Student: A tyrosine stands out in the loops of this site on TsaE, a tRNA threonylcarbamoyladenosine biosynthesis protein from the Parcubacteria group.

The target sequence is: MSAKTIISSSPRMTRKSGADFAKYLINNPLGDKALVVALIGDLGSGKTTLLQGFARGLGVKEKILSPTFIIFRKLEIKGLYFRFLYHFDCYRIGAPKDLLALGWKEIVKNPQNIIVVEWADRVSKIIPKNAVRVELRRKGECSREIKLKQQKTARSVI

The starting minibinder, 69 residues long, is: QPFRFASPEQAADFAAYNSEELRKLLARVGPDSDLARRARRLIEIAEDPDFEGKVDEFRRELQELLRAQ

Predicted structure:
Amino acid sequence: MSAKTIISSSPRMTRKSGADFAKYLINNPLGDKALVVALIGDLGSGKTTLLQGFARGLGVKEKILSPTFIIFRKLEIKGLYFRFLYHFDCYRIGAPKDLLALGWKEIVKNPQNIIVVEWADRVSKIIPKNAVRVELRRKGECSREIKLKQQKTARSVI
Amino acid sequence: QPFRFASPEQAADFAAYNSEELRKLLARVGPDSDLARRARRLIEIAEDPDFEGKVDEFRRELQELLRAQ
């Protein structure tokens, strides 16, 4: 298990942390399946703020909006190797079969995809064991704790 | 641990996408540059009929090109 902890003092720093992680991923394309990023944290923990920075760091031009429910979005990545960012928001999803109905299995098989799952703990059984788990915790009004964890394998990125 | 695509179609799509993006890179860099040389090598690998046998070489060389940018 690889782990890294960052304390963010502002939304700007939270967005920068997401962008820095995205840039690292672009330069280390190791997997033979989609890279899955599981965002875990309560409301107000900074998941969407981190994702906004992450998408910016991938070169995604479209704005990431927080209020969408049961939203499956496919966003184009400009660059080599990775082609699409898939954004699943599982806030209102009751079971993993809802992701399967959206084409989850086919999306996960493609190494050109990066998949971000918000509220991933609601669908934990379908999340690959080697997913990068990003746990956000509110520590104060502007302060957030960001923990990145991944099971160590030859194909791990952290 | 060889990198394996889920299907030959996925492999072909991956190779074609990257070959196209590498040609765009070639169009904007100097023809005698290190990046141009690396891009041409990668295109040659991507367009090889045995690309699936060379995908791990492709990934390593692509990573080196990305680090050189």

Tutor: That is the target's Tyr81. Every structure and binding effect here is a computed estimate, not a measurement. Each round edits the parent, the best binder so far.

Student: Round one changes Arg4 to Gln and Leu65 to Phe. The originals graze target Asp32 and Leu80, respectively. What's the likely effect?

Tutor: Likely a loss in binding. No reliable pose emerges, and neither edit can be singled out.

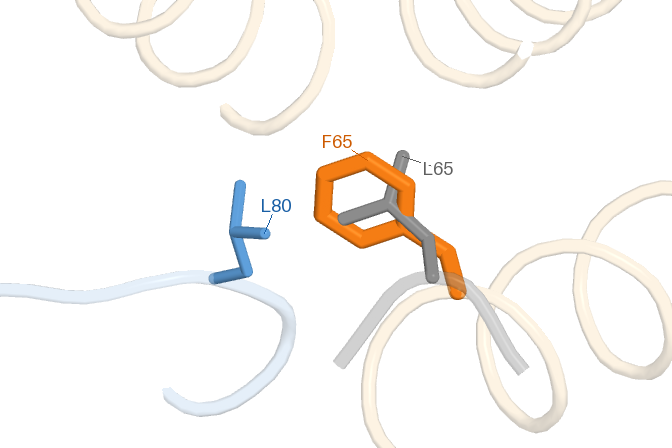
Leu65 to Phe beside target Leu80, with the old side chain gray, the new one orange and target residues blue. These views use one predicted model apiece and draw its polar contacts as dashes; the text follows the consensus of the predictions, so the two can differ.

Student: Glu21, in helix 1, brushes target Gly79 and Leu80. Does Glu21 to Asp raise, lower or preserve binding?

Tutor: It lowers predicted binding and leaves the pose uncertain. Such faint contacts don't explain why, though Asp generally suits helices less well.

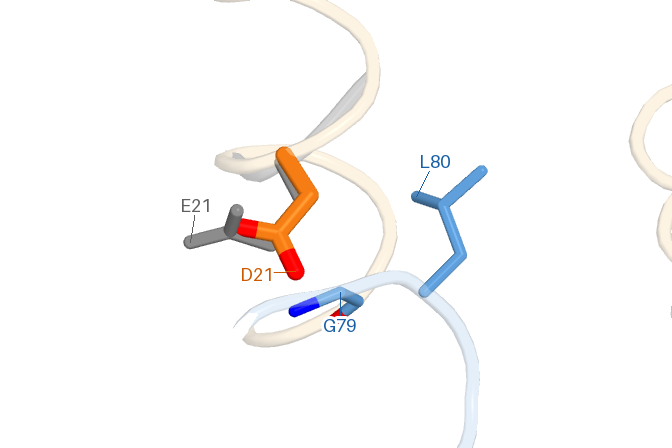
Glu21 to Asp, overlaid on the parent's pose, near target Gly79 and Leu80.

Student: Loop residue Phe3 rests against target Gly31, Asp32 and Pro111. Would I regret ordering Phe3 to Tyr?

Tutor: Probably; modelled binding worsens, with no dependable pose. The added hydroxyl may be hard to accommodate there.

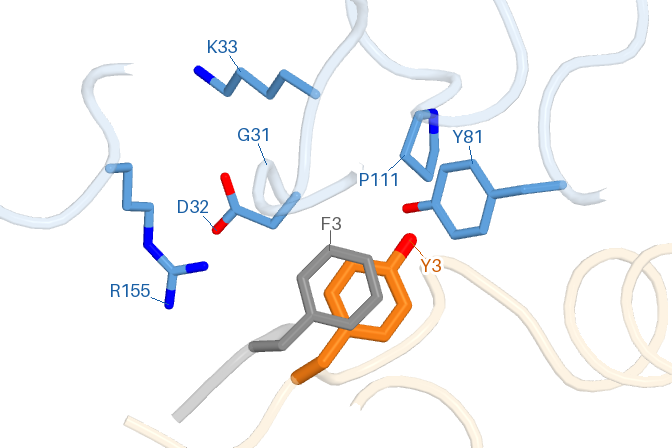
Phe3 to Tyr near target Gly31, Asp32 and Pro111.

Student: Arg4 skims target Asp32, and neighboring Phe5 lies on target Pro111. Would Arg4 to Leu with Phe5 to Tyr make a stronger or weaker candidate?

Tutor: Weaker, the prediction suggests, and its placement is unclear. Either the lost charge or the new hydroxyl could matter.

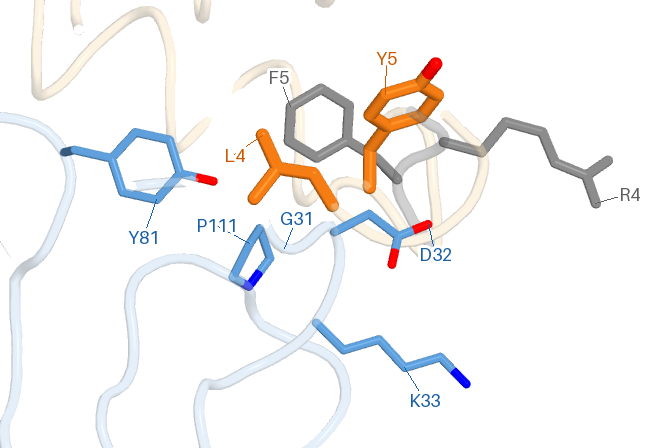
Arg4 to Leu and Phe5 to Tyr, overlaid on the parent's pose, near target Asp32 and Pro111.

Student: Pro2 grazes target Arg155, while Asn18 in helix 1 hydrogen-bonds to target Tyr81's backbone. What do Pro2 to Ala and Asn18 to Asp do?

Tutor: Likely a large loss, with no trustworthy pose. Asp lacks Asn's side-chain hydrogen-bond donor, but the proline edit may also contribute.

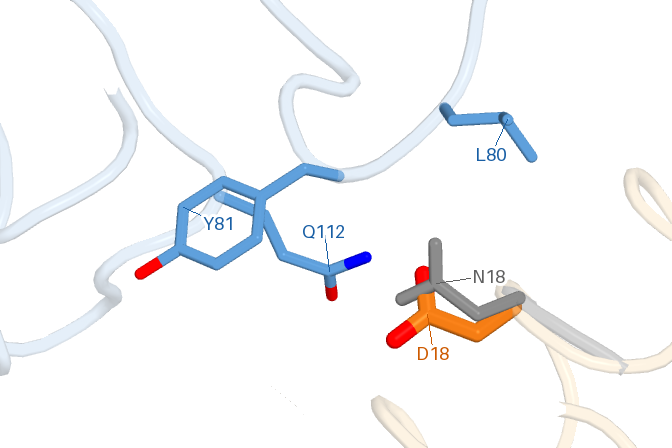
Asn18 to Asp, overlaid on the parent's pose, near target Tyr81.

Student: Arg59, in helix 3, hydrogen-bonds to the backbone of target Pro29 and Leu30, lies against target Leu30 and Tyr81, and sits near the target's similarly charged Arg155. Which way does Arg59 to Val move binding?

Tutor: Down, as modelled, and the pose is unresolved. Val presumably lacks the reach and polar tip to engage that loop.

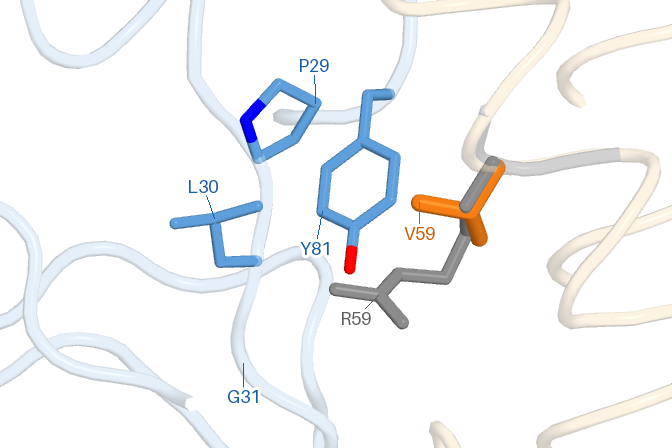
Arg59 to Val, overlaid on the parent's pose, near target Pro29, Leu30 and Tyr81.

Student: In helix 1, Gln10 hydrogen-bonds to target Lys109's backbone, and Phe14 contacts target Tyr81 and Gln112. Would I regret Gln10 to Trp with Phe14 to Trp?

Tutor: Probably; binding is expected to fall, and no convincing pose appears. The bulky rings may crowd this face.

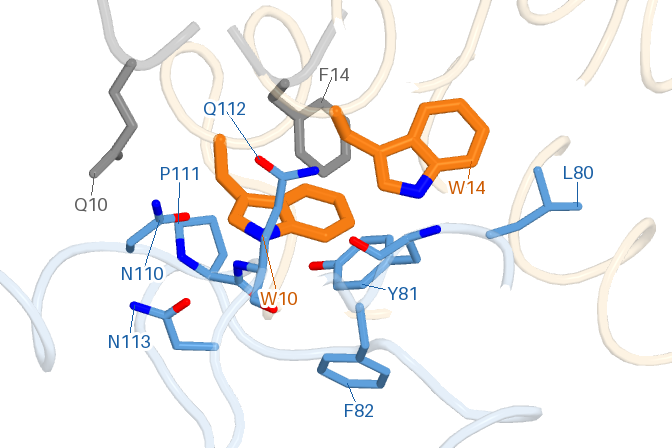
Gln10 to Trp and Phe14 to Trp, overlaid on the parent's pose, near target Tyr81 and Gln112.

Student: Leu25 in helix 1 has no consistent target contact, while Leu62 in helix 3 touches target Leu80 and Tyr81. Is Leu25 to Phe with Leu62 to Met stronger or weaker?

Tutor: Stronger, by prediction, so this becomes the parent. Phe25 reaches target Leu80, and Met62 lies against target Leu30 and Tyr81. Together they may cover this hydrophobic patch better.

Elsewhere, binder Asp13 forms a salt bridge with target Arg83, while binder Arg59 forms one with target Asp32 and bonds to target Gly31's backbone. Binder Gln1 and Gln10 lose their hydrogen bonds, and binder Phe3 leaves target Gly31.

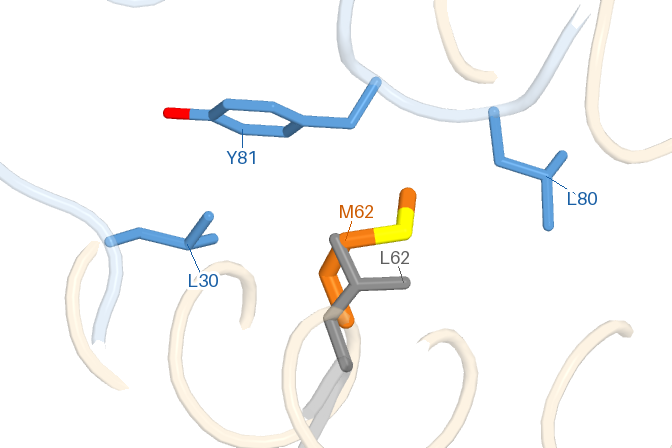
Leu62 to Met among target Leu30, Leu80 and Tyr81.

Student: Asn18 now only brushes target Tyr81 and Gln112, and Leu22 in helix 1 rests on target Leu80. What should I expect from Asn18 to Arg with Leu22 to Phe?

Tutor: Likely a large loss, without a reliable pose. Either larger side chain might fit poorly.

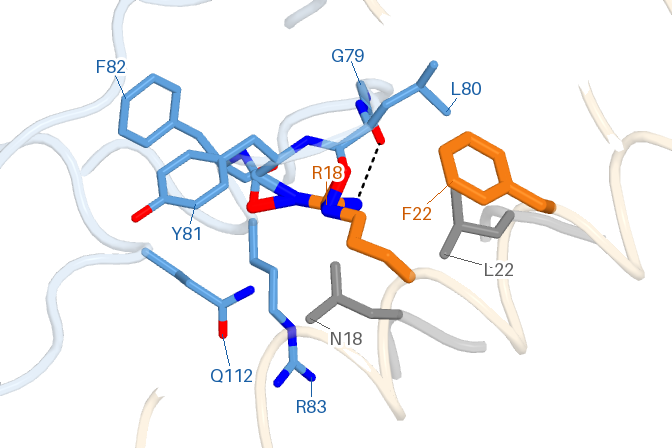
Asn18 to Arg and Leu22 to Phe near target Leu80, Tyr81 and Gln112.

Student: In helix 3, Glu52 makes no lasting target contact. Gln63 touches target Pro29 and hydrogen-bonds to the backbone of target Asn27, Asn28 and Leu30. Do Glu52 to Gln and Gln63 to His raise, lower or preserve binding?

Tutor: They raise predicted binding, and both carry forward. Gln52 still has no stable contact. His63 keeps the bonds to target Asn27 and Asn28 and lies against target Asn28 and Pro29. Its ring may suit this loop by combining packing with hydrogen bonding, though removing Glu52's charge could also help.

Binder Arg59 trades hydrogen bonds to target Leu30 and Tyr81 for packing against that tyrosine, and binder Arg67 loses its bond to target Asn27.

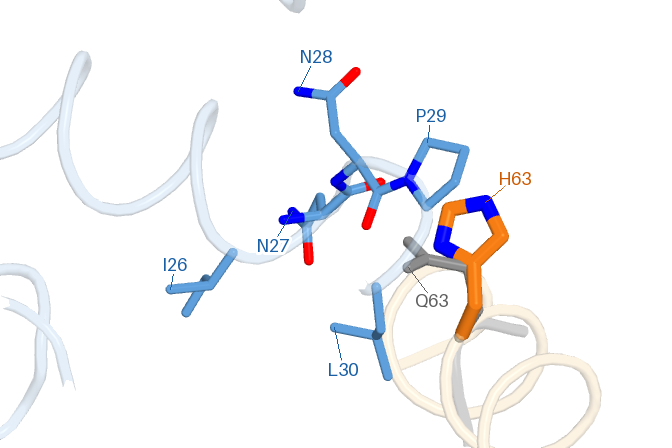
Gln63 to His beside target Asn27, Asn28 and Pro29.

Student: Gln10 now lacks a steady partner, and Tyr17 in helix 1 leans on target Arg83. Would I regret Gln10 to Ile with Tyr17 to Phe?

Tutor: Probably; modelled binding drops sharply and the pose is uncertain. Both edits remove polar groups, but the parent's contacts offer no clear explanation.

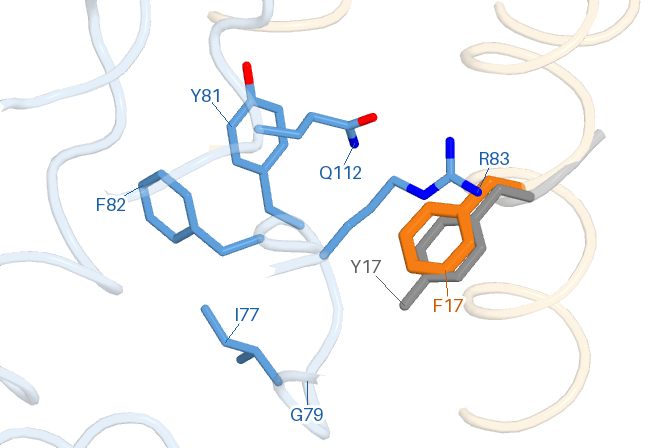
Tyr17 to Phe near target Gly79 and Arg83.

Student: Arg59 contacts target Leu30 and Tyr81, bonds to target Gly31's backbone and pairs with target Asp32. Arg67 grazes target Asn27. Is Arg59 to His with Arg67 to Tyr stronger or weaker?

Tutor: Much weaker, the prediction suggests, with no settled pose. His is shorter and mostly neutral, so it may forfeit the salt bridge, though Tyr67 could share responsibility.

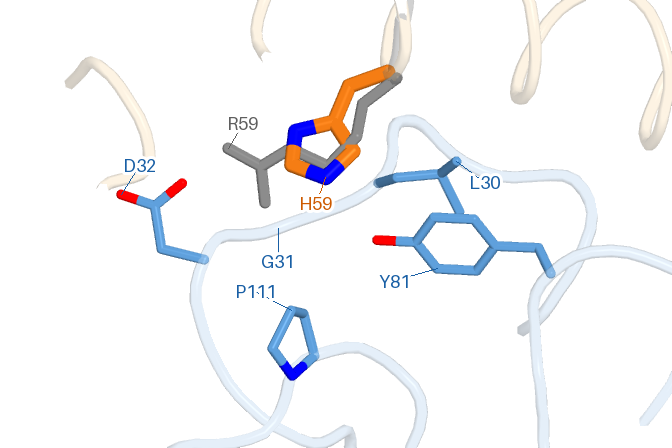
Arg59 to His, overlaid on the parent's pose, near target Gly31, Asp32 and Tyr81.

Student: Leu65, in helix 3, now sits against target Leu80. What's the likely effect of Leu65 to Phe alone?

Tutor: Likely a large loss. Phe65 still touches target Leu80, and binder Met62 joins it, but binder Phe25 loses that contact. Binder Tyr17 and Asn18 gain bonds to the backbone of target Gly79 and Tyr81, respectively, apparently without compensating. The ring may be too bulky here, which would also fit round one.

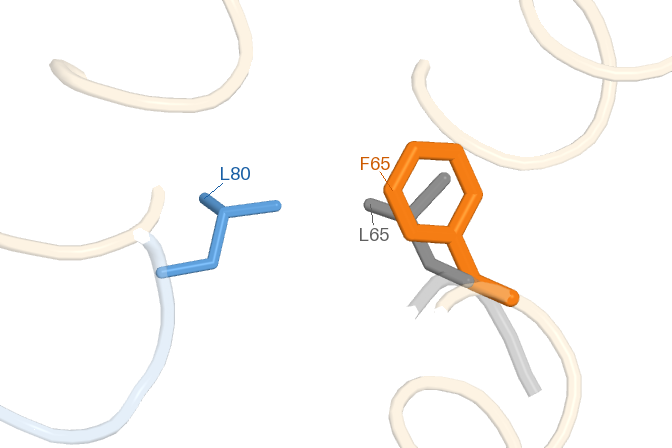
Leu65 to Phe beside target Leu80.

Student: Asn18 skims target Tyr81 and Gln112, and terminal Gln69 brushes target Leu80. Which way do Asn18 to Val and Gln69 to Ile move binding?

Tutor: Far down, as modelled, with no dependable pose. Asp, Arg and Val at binder position 18 all accompany large losses. A small, neutral, polar residue may fit best, but each came with another edit.

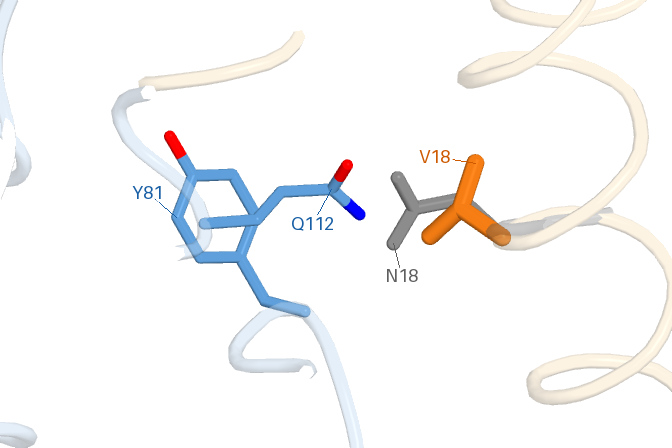
Asn18 to Val, overlaid on the parent's pose, near target Tyr81 and Gln112.

Student: Asp13 in helix 1 pairs with target Arg83, and Arg59 with target Asp32. Would I regret Asp13 to Tyr with Arg59 to Tyr?

Tutor: Probably; expected binding gets much worse, and the placement is unclear. Tyr can replace neither charge, so the lost salt bridges are a plausible cause.

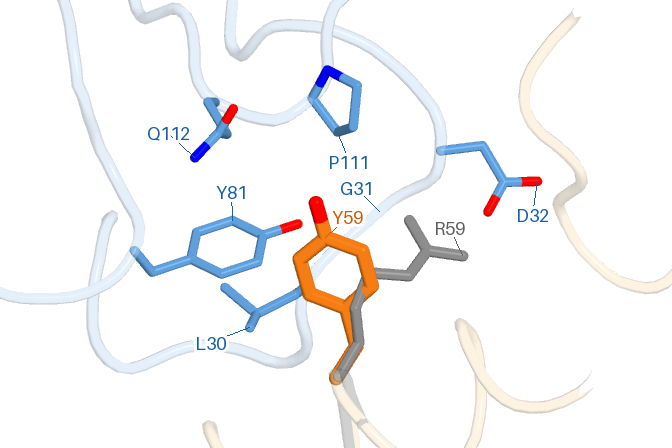
Arg59 to Tyr, overlaid on the parent's pose, near target Leu30, Asp32 and Tyr81.

Student: The parent's Arg59 still engages target Leu30, Gly31, Asp32 and Tyr81. Would Arg59 to Lys be stronger or weaker?

Tutor: Stronger, by prediction, and the edit stays. Lys59 keeps the salt bridge, the bond to target Gly31's backbone and the packing against target Leu30 and Tyr81. Unlike Val, His and Tyr, it remains long, flexible and positive. Its smaller tip may fit better than Arg's, but the contacts don't settle that.

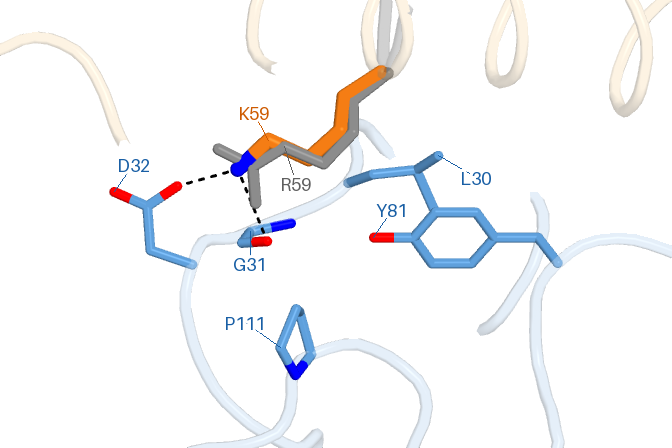
Arg59 to Lys among target Leu30, Gly31, Asp32 and Tyr81.

Student: Which design is best overall?

Tutor: That one, carrying Leu25 to Phe, Glu52 to Gln, Arg59 to Lys, Leu62 to Met and Gln63 to His. It is predicted to bind far better than the start, with a confidently modelled interface.

Its sequence is: QPFRFASPEQAADFAAYNSEELRKFLARVGPDSDLARRARRLIEIAEDPDFQGKVDEFKREMHELLRAQ

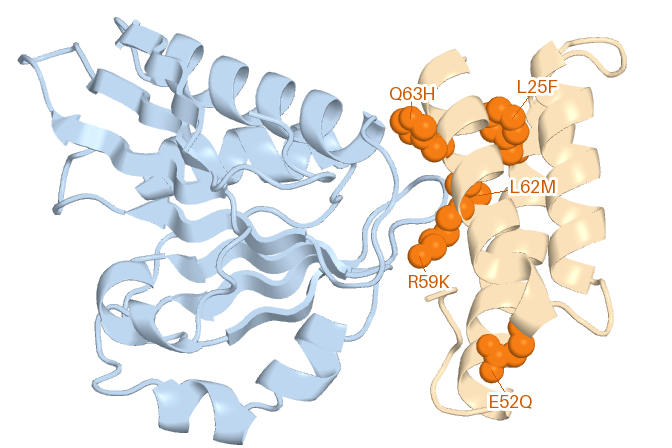
The final complex, with the target pale blue, the binder pale orange and side chains that differ from the start as orange spheres.

Student: What does this target want from a binder?

Tutor: The predictions favor hydrophobic cover over target Leu30, Leu80 and Tyr81, supplied by binder Phe14, Leu22, Phe25, Phe58, Met62, Leu65 and Leu66. Around that patch, they favor a long, positive side chain at binder position 59, preferably Lys, facing target Asp32. Binder Asp13 and Tyr17 meet target Arg83, binder His63 offers a polar ring to target Asn28 and Pro29, and binder Phe3 rests on target Pro111.

They argue against Tyr at binder position 3, Asp at 21, Phe at 65 and uncharged residues at 59. More tentatively, since those edits came in pairs, they discourage replacing binder Asn18 or enlarging binder Phe14 and Leu22.